The target is the putative regulatory protein J5585_09630 from Bacillota.

Target sequence (its residues carry no prefix): MKFIGIGYGSMVSGDRIIAVCSPESAPVKRMVSDAKDSGRLIDVTCGKKTKAVIVTDSDHIILSALSAESLSEKLDAAEE

Starting antibody Fv (heavy chain H: and light chain L:, each numbered sequentially): VH: QVQLQQWGAGLLKPSETLSLTCAVYGGSFSDDYWSWIRQPPGKGLEWIGEIDSDGSTNYNPSLKSRVTISVDTSKNQFSLKLSSVTAADTAVYYCAREGELGVNIAMGNWGQGTLVTVSS VL: DVVMTQSPLSLPVTPGEPASISCRSSQSVPKLFAGYLLDWYLQKPGQSPQLLIYLVSNRASGVPDRFSGSGSGTDFTLKISRVEAEDVGVYYCMQLSEGILTFGQGTKVEIK

Here is the predicted structure of the unmutated complex.
């Protein structure tokens, strides 16, 4: 198991990530809103633009300032 | 290895618009934030604002009403416009690369600085 | 708005002596998983600022190990274990909060 950086010094276990989503679609925005209302939202953007929404296997939703492309590269590097 | 070079007019009259450009060499414009910082003569550093390659901006609230930062990704350049200048806007203006986007805010690369003087 | 207050504002030193610079934030910010987004910069006379320390305690590439950073919460410190003549200039702390970057007022280090 390896941790990957998800923005501004925050890290997540790569094995716990279910999906990396664009923040722009209506279904994802609803998922974020629901997570916020239920205390499952983790915002690590430090006030910068959200560029990816990370879904974890505990149903926590993480807002990241890293793009899906950048997160994908980190996940790929962690497997090597 | 990232290098920043900046240019623009150094002498302005009150009420004019300050306009500066910063070119990025030796690196990708991709996911980074790019900042403008100023320093009045003999004074400290003041962050003006920043932009990413998608055009998303954050501005210093004290300047926000007069500041526009824009990006031209085809040229690897970003620019600063500050409207309605007064003598208080006289400063050395710097561009800087703000860390790796989403990793840190460390400004490891700075432009050479441009003195802008606002006179009557 | 977050105000970053540095102390002292002027710090005359003798070469070979230690130096210590304080940076205090007006607001307490919860520690993120990996720490605080707090940097230190040095502006040598006639030059652009240069990064010294990022994420409180990490030295930037090429920065000598006589520079160290520490702190938490609202109180942060930059230390120079033995000041050299090349260390003169103005030192600034900087932080991120809610998308806004804020510098301290600066601390001028000079040889007395």
């Amino acid at each position: 198991m390896k941790f990957i950086g998800i923005g501004y010094g925050s890290m997540v276990s790569g094995d716990r990530i279910i999906a990396v989503c664009s923040p722009e679609s209506a279904p994802v925005k609803r998922m974020v809103s629901d997570a916020k209302d239920s205390g499952r939202l983790i915002d690590v953007t430090c006030g910068k633009k959200t560029k990816a929404v990370i879904v974890t296997d505990s149903d926590h939703i993480i807002l990241s300032a890293l793009s899906a492309e950048s997160l994908s590269e980190k996940l790929d590097a962690a497997e090597e | 290895q990232v290098q920043l070079q900046q240019w623009g007019a150094g002498l302005l009259k009150p009420s004019e618009t300050l306009s500066l450009t910063c070119a990025v060499y030796g690196g990708s414009f991709s996911d980074d934030y790019w900042s403008w910082i100023r320093q009045p003569p003999g004074k400290g550093l003041e962050w003006i604002g920043e932009i990413d390659s998608d055009g998303s901006t954050n501005y210093n609230p004290s300047l926000k009403s007069r500041v526009t930062i824009s990006v031209d990704t085809s040229k690897n350049q970003f620019s600063l416009k500050l409207s309605s200048v007064t003598a208080a806007d006289t400063a050395v203006y710097y561009c800087a690369r703000e860390g790796e986007l989403g990793v840190n805010i460390a400004m490891g690369n700075w432009g050479q600085g441009t003195l802008v003087t606002v006179s009557s | 708005d977050v105000v970053m207050t540095q102390s002292p504002l002027s710090l005359p030193v003798t070469p070979g002596e230690p130096a210590s610079i304080s940076c205090r934030s007006s607001q307490s910010v919860p520690k993120l998983f990996a720490g605080y987004l707090l940097d230190w910069y040095l502006q040598k006379p006639g030059q652009s600022p240069q990064l010294l320390i990022y994420l409180v305690s990490n030295r930037a590439s090429g920065v000598p190990d006589r520079f160290s950073g520490s702190g938490s919460g609202t109180d942060f410190t930059l230390k120079i274990s033995r000041v050299e003549a090349e260390d003169v200039g103005v030192y600034y702390c900087m932080q991120l909060s809610e998308g806004i970057l804020t510098f301290g007022q600066g601390t001028k280090v000079e040889i007395k």

All structures and changes in binding described here come from computation, not from experiment.

The first design combines H:V103P, L:L32V, L:A34L and L:G99A, and predicted affinity increases. H:Pro103 and L:Leu34 keep their backbone hydrogen bonds to the target's Gly9 and add contact with Met11. L:Val32 rests on Gly9, where the leucine only skimmed the surface. L:Ala99 keeps the backbone bond to Cys46 and now also meets Gly47 and Lys48. Elsewhere, salt bridges form from H:Asp54 to Lys49 and from H:Glu100 to Lys74. Closer nonpolar packing around existing backbone bonds probably helps, though no single mutation can be credited. All four are carried forward.

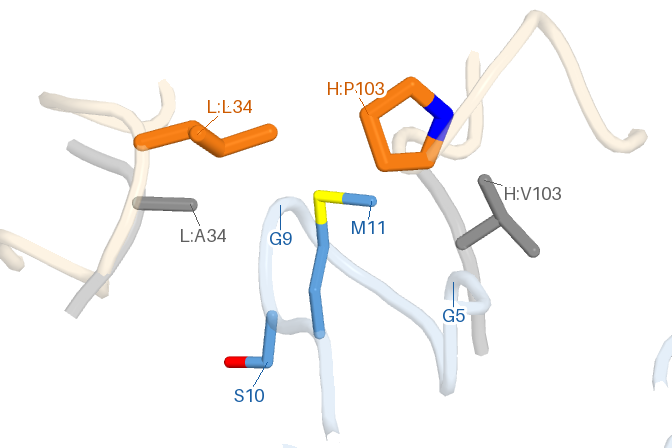
H:V103P and L:A34L near Gly9 and Met11, with old side chains in gray, new ones in orange and target residues in blue. Dashes in these pictures mark polar contacts in a single prediction; some don't hold up in repeat predictions, and the text doesn't count them.

With H:P103S, the binder is predicted to bind worse than the best design so far. Serine at this CDR-H3 position keeps both the backbone bond to Gly9 and the contact with Met11, so the contacts do not explain the drop. Proline, which stays, may help by holding the loop in its binding shape.

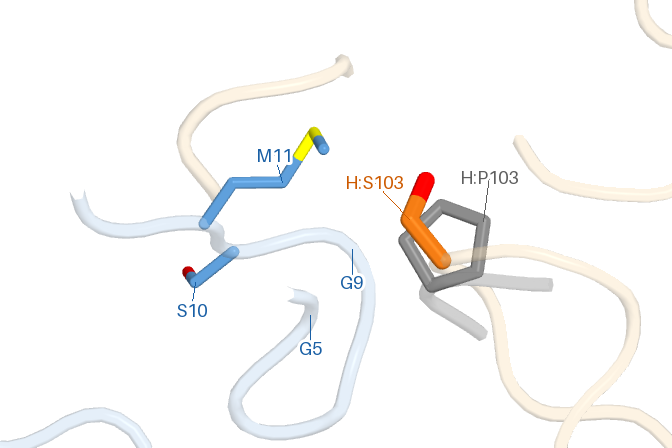
H:P103S beside Gly9, Ser10 and Met11 of the target.

A design carrying H:D31Y, H:N104H, L:L37W and L:E98S ranks far lower. In CDR-H1, H:Asp31 hydrogen-bonds to Ser67 and Ser70, a role suited to a short carboxylate. Tyrosine gives up those bonds and reaches Glu73 instead. L:Trp37 adds contact with Cys46, but L:Leu96 loses its own, and the salt bridge to Lys49 disappears. The other two positions hardly meet the target before or after. The lost serine bonds are a plausible cause, although the four mutations cannot be separated.

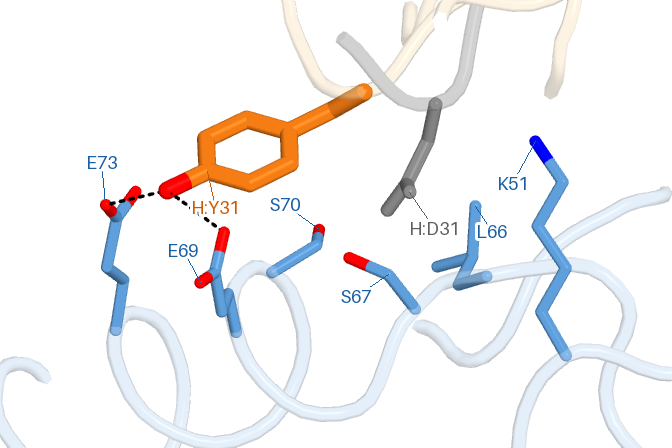
H:D31Y with the target's Ser67, Ser70 and Glu73.

L:V32H alone makes predicted affinity decrease sharply. This CDR-L1 side chain leaves Gly9 and lies against Cys46. H:Pro103 also loses its backbone bond to Gly9, and the salt bridges to Lys49 and Lys74 break. Such scattered losses suggest that the larger, more polar ring disturbs how the heavy chain sits as well. Valine is kept.

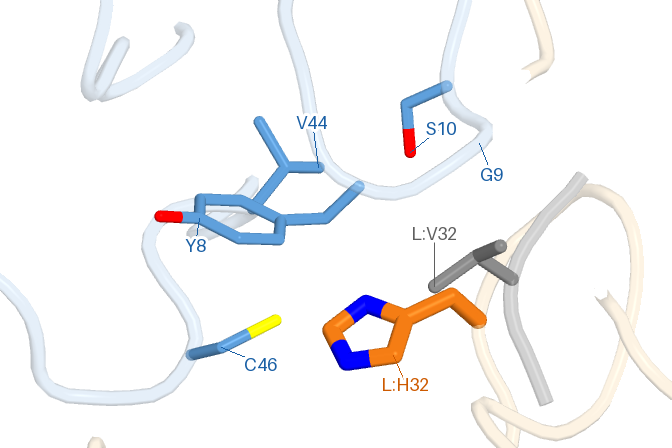
L:V32H near the target's Tyr8, Gly9 and Cys46.

Together, H:Y33E, H:D54W and L:L34M give a design predicted to bind much worse. H:Tyr33 lies along Lys48, and glutamate replaces that packing with a salt bridge. Since Lys48 already pairs with H:Glu50 and H:Glu98, another acid may be worth less than the ring. H:Trp54 trades the Lys49 salt bridge for contact with Lys51 and Ser67. L:Met34 reproduces the leucine's contacts, though H:Pro103 parts from Met11. Any of these changes could contribute.

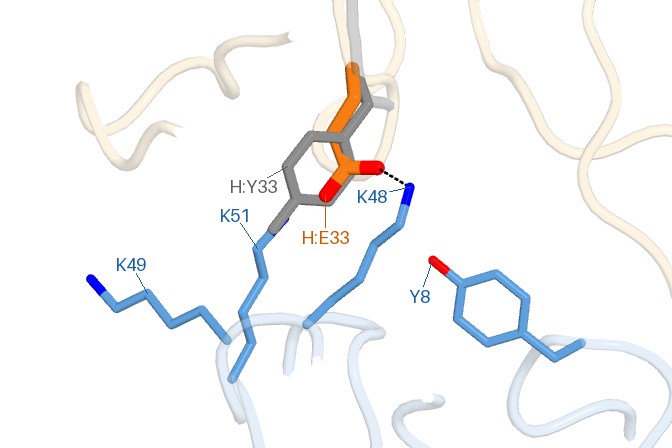
H:Y33E among the target's Tyr8, Lys48, Lys49 and Lys51.

The single mutation L:F33Q ranks higher. Phenylalanine at this CDR-L1 position offers Met11 only nonpolar contact. Glutamine keeps the contact and adds a hydrogen bond to the Met11 backbone. Its amide can satisfy a main-chain polar group as a phenyl ring cannot, which probably accounts for the gain. This becomes the best design so far.

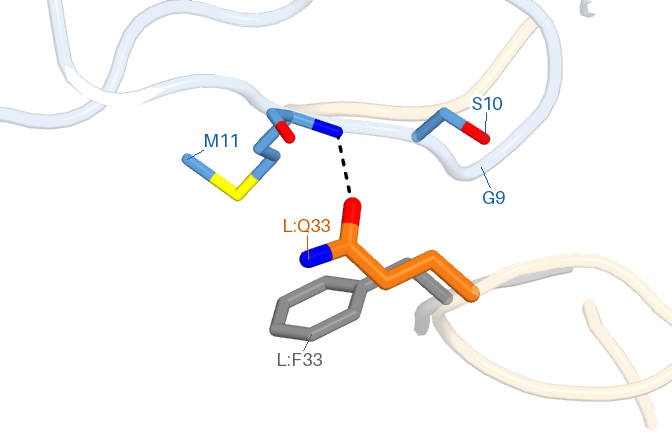
L:F33Q next to Ser10 and Met11 of the target.

When H:S53H, H:N104A and L:L101Y are added, predicted affinity increases. In CDR-L3, L:Leu101 only grazes Lys48, whereas tyrosine both lies against it and hydrogen-bonds to it. A ring with a hydroxyl suits lysine's long carbon chain and charged tip. H:His53, like the serine before it, has no lasting contact with the target. H:Ala104 gives up a hydrogen bond to the Gly9 backbone, and H:Glu98 loses one to Tyr8. The tyrosine is the likeliest source of the gain but is not tested alone. All three mutations are carried forward.

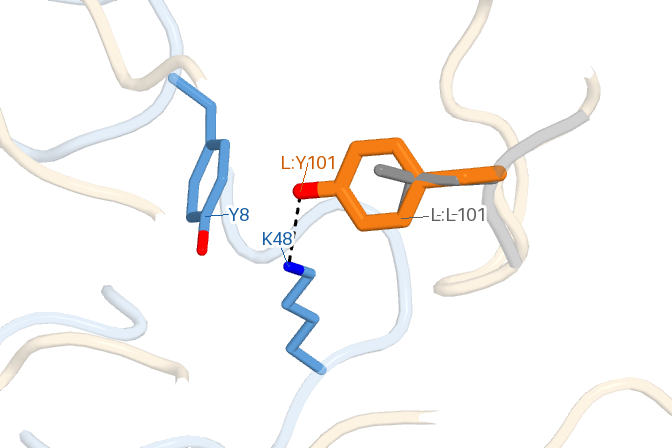
L:L101Y with the target's Tyr8 and Lys48.

The next design makes H:Y33R, H:N58S and L:L96F, and it is predicted to bind far worse. H:Arg33 gains a hydrogen bond to Tyr8 but brings a positive charge close to Lys48 and Lys51, and L:Tyr101 no longer lies against Lys48. L:Phe96 meets the same residues as the leucine, and H:N58S removes only a faint contact. Charge repulsion is a reasonable suspect. Designs with either charge at H:33 fare badly, which hints that the neutral ring fits best, though both contain other mutations.

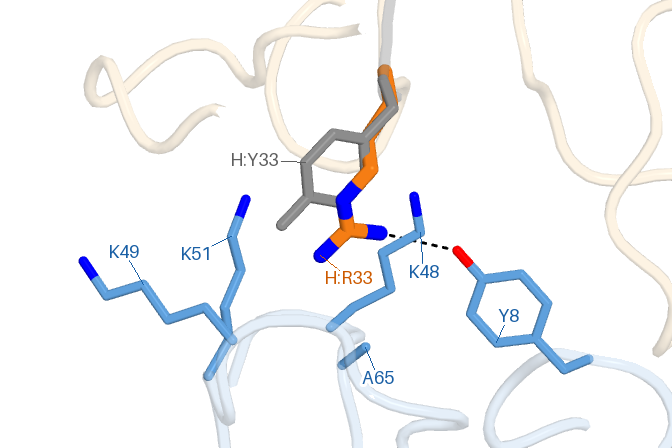
H:Y33R near Tyr8, Lys48 and Lys51 of the target.

Combining H:A104T, H:I105A, L:S97D and L:A99V brings a large decrease in predicted affinity. L:Val99 still contacts Gly47 and Lys48 but loses the backbone bond to Cys46. H:Ala105 still meets Tyr8, with a much smaller side chain, while H:Thr104 and L:Asp97 make little or no contact. The Lys74 salt bridge and the contact between H:Pro103 and Met11 also go. The cost may be spread over both CDR3 loops.

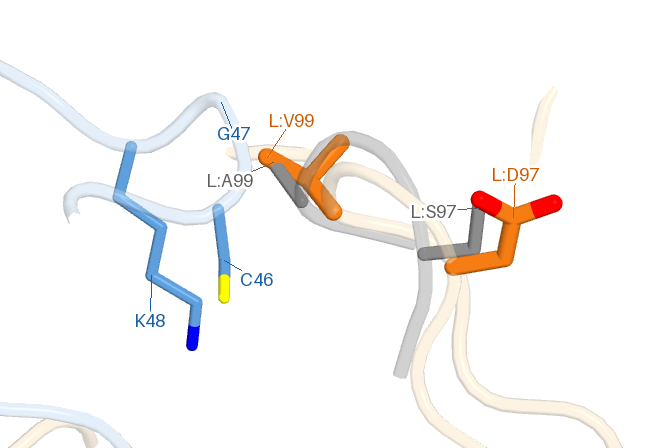
L:A99V and L:S97D beside the target's Cys46, Gly47 and Lys48.

On its own, L:A99Q ranks far lower than the best design so far. Alanine sits against Gly47 and Lys48 with its backbone bonded to Cys46. Glutamine loses that bond and only brushes Gly47 and Lys49. The binder shifts on the target, giving up packing at Ser10, Met11 and Lys51. There seems to be little room for a long side chain where the two backbones come this close, and alanine stays.

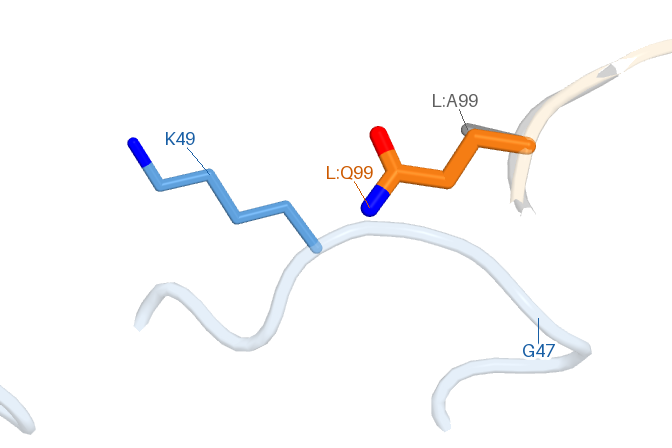
L:A99Q with Gly47 and Lys49 of the target.

With L:L96T, predicted affinity decreases. This CDR-L3 leucine touches Tyr8, Cys46 and Lys48, spanning two target loops, while threonine keeps hold of none of them. The shorter, more polar side chain probably cannot fill the space between them. A new contact between H:Glu100 and Leu66 evidently does not compensate, and leucine is retained.

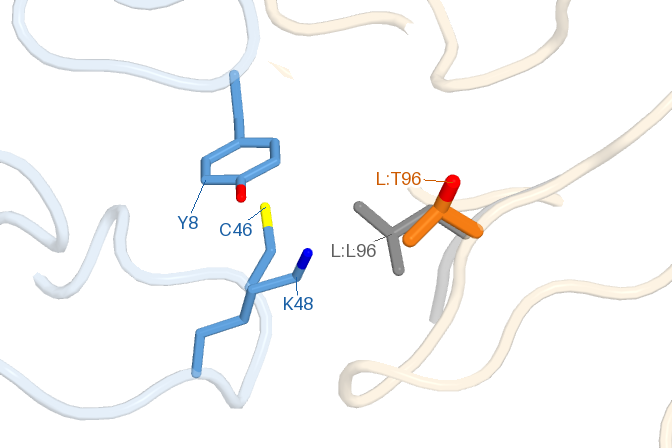
L:L96T near the target's Tyr8, Cys46 and Lys48.

A design with H:S56A, H:P103G, L:L96F and L:E98H is predicted to bind much worse. H:Gly103 keeps the backbone bond to Gly9 but loses the one to Tyr8, along with the Met11 contact. H:Ala56 draws away from Lys49, while the two light-chain positions keep their former partners. A more flexible CDR-H3 would fit the earlier serine result. However, L:L96F also appears in another design that ranks far lower, so it may carry a cost of its own.

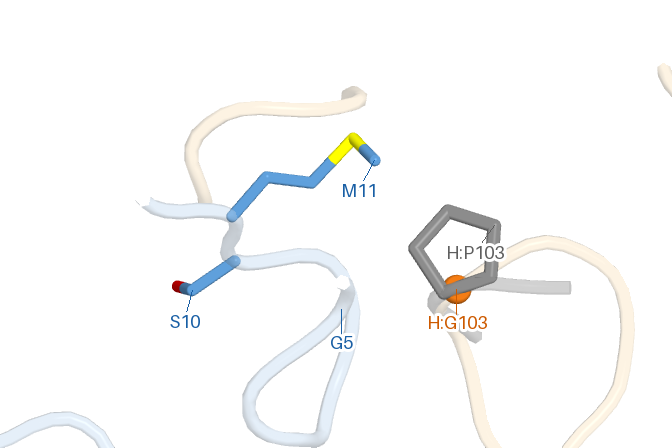
H:P103G with Gly5, Ser10 and Met11 of the target.

Three neighboring CDR-L1 mutations, L:V32G, L:Q33F and L:L34G, make predicted affinity decrease steeply. The glycines remove the packing of L:Val32 against Gly9 and of L:Leu34 against Gly9 and Met11, although L:Gly34 keeps its backbone bond. L:Phe33 gains a backbone bond to Gly9 but loses the bond to Met11, reversing a mutation that was favorable alone. Backbone bonds appear to be insufficient here without the side chains around them, and the glycines may also loosen the loop.

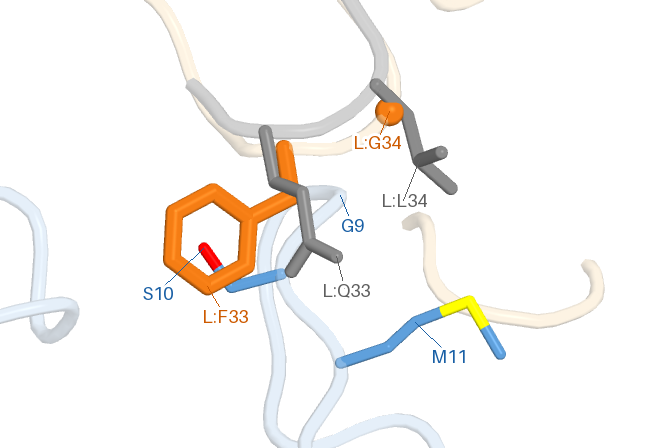
L:Q33F and L:L34G along the target's Gly9, Ser10 and Met11.

The combination of H:D31H, L:L34S and L:A99T ranks much lower. H:His31 keeps a hydrogen bond to Ser67 and touches Glu69, but loses the bonds to Ser70 and the Ser67 backbone. L:Ser34 exchanges contact with Met11 for an added hydrogen bond to Gly9. L:Thr99 preserves the alanine's contacts, though L:Tyr101 stops resting on Lys48. The losses at H:31 and L:34 are plausible causes, but neither is isolated.

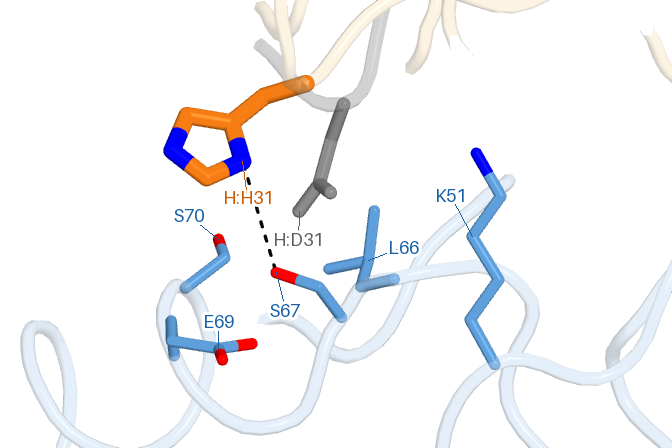
H:D31H beside the target's Ser67, Glu69 and Ser70.

L:E98L leaves predicted affinity about the same. Both glutamate and leucine make only glancing contact with Cys46 and Gly47, which probably explains why swapping a charge for a nonpolar group matters so little. The mutation is not kept.

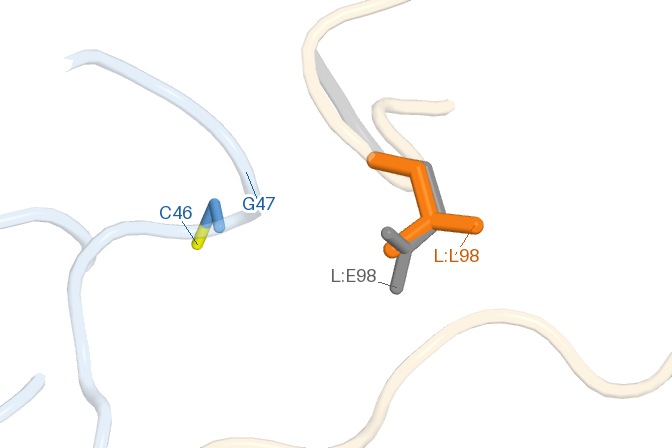
L:E98L near Cys46 and Gly47 of the target.

The best design overall is the seventh, which carries H:S53H, H:V103P, H:N104A, L:L32V, L:F33Q, L:A34L, L:G99A and L:L101Y. It is predicted to bind far better than the starting antibody, and its interface is modelled with confidence.

Final sequence: VH: QVQLQQWGAGLLKPSETLSLTCAVYGGSFSDDYWSWIRQPPGKGLEWIGEIDHDGSTNYNPSLKSRVTISVDTSKNQFSLKLSSVTAADTAVYYCAREGELGPAIAMGNWGQGTLVTVSS VL: DVVMTQSPLSLPVTPGEPASISCRSSQSVPKVQLGYLLDWYLQKPGQSPQLLIYLVSNRASGVPDRFSGSGSGTDFTLKISRVEAEDVGVYYCMQLSEAIYTFGQGTKVEIK

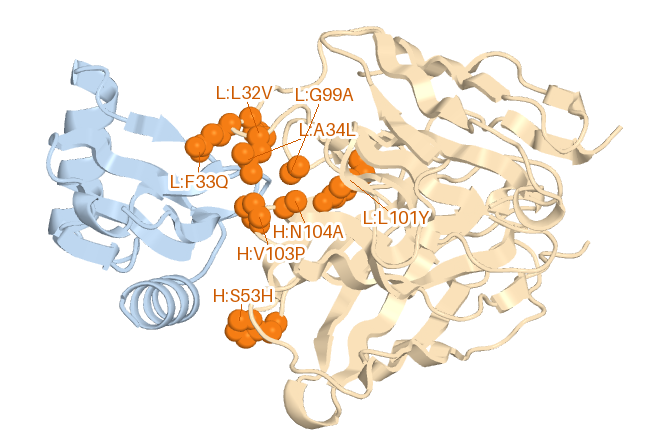
The final complex, with the target in pale blue, the binder in pale orange and side chains that differ from the start as orange spheres.

Against this target, the predictions favor backbone hydrogen bonds to Tyr8, Gly9 and Cys46, surrounded by closely fitting side chains. Along the stretch from Tyr8 to Met11, that means proline at H:103, aliphatic residues such as L:Val32 and L:Leu34, and a glutamine at L:33 that can bond to the target's backbone. H:Ile105 and L:Leu37 cover Tyr8. At the loop from Cys46 to Lys48, the preference is for a small alanine at L:99 and a leucine at L:96 that also reaches Tyr8.

The favored design meets the target's lysines with acids: H:Glu50 and H:Glu98 for Lys48, H:Asp52 for Lys51 and H:Glu100 for Lys74. It also flanks Lys48 with the neutral rings of H:Tyr33 and L:Tyr101, and offers H:Asp31 to Ser67 and Ser70.

The clearest things to avoid, each predicted from a single mutation, are histidine at L:32, a long side chain such as glutamine at L:99, a short polar one at L:96 and serine in place of H:Pro103. Combined mutations argue less firmly against a charge at H:33, replacing H:Asp31 with a ring, and trimming CDR-L1 to glycines.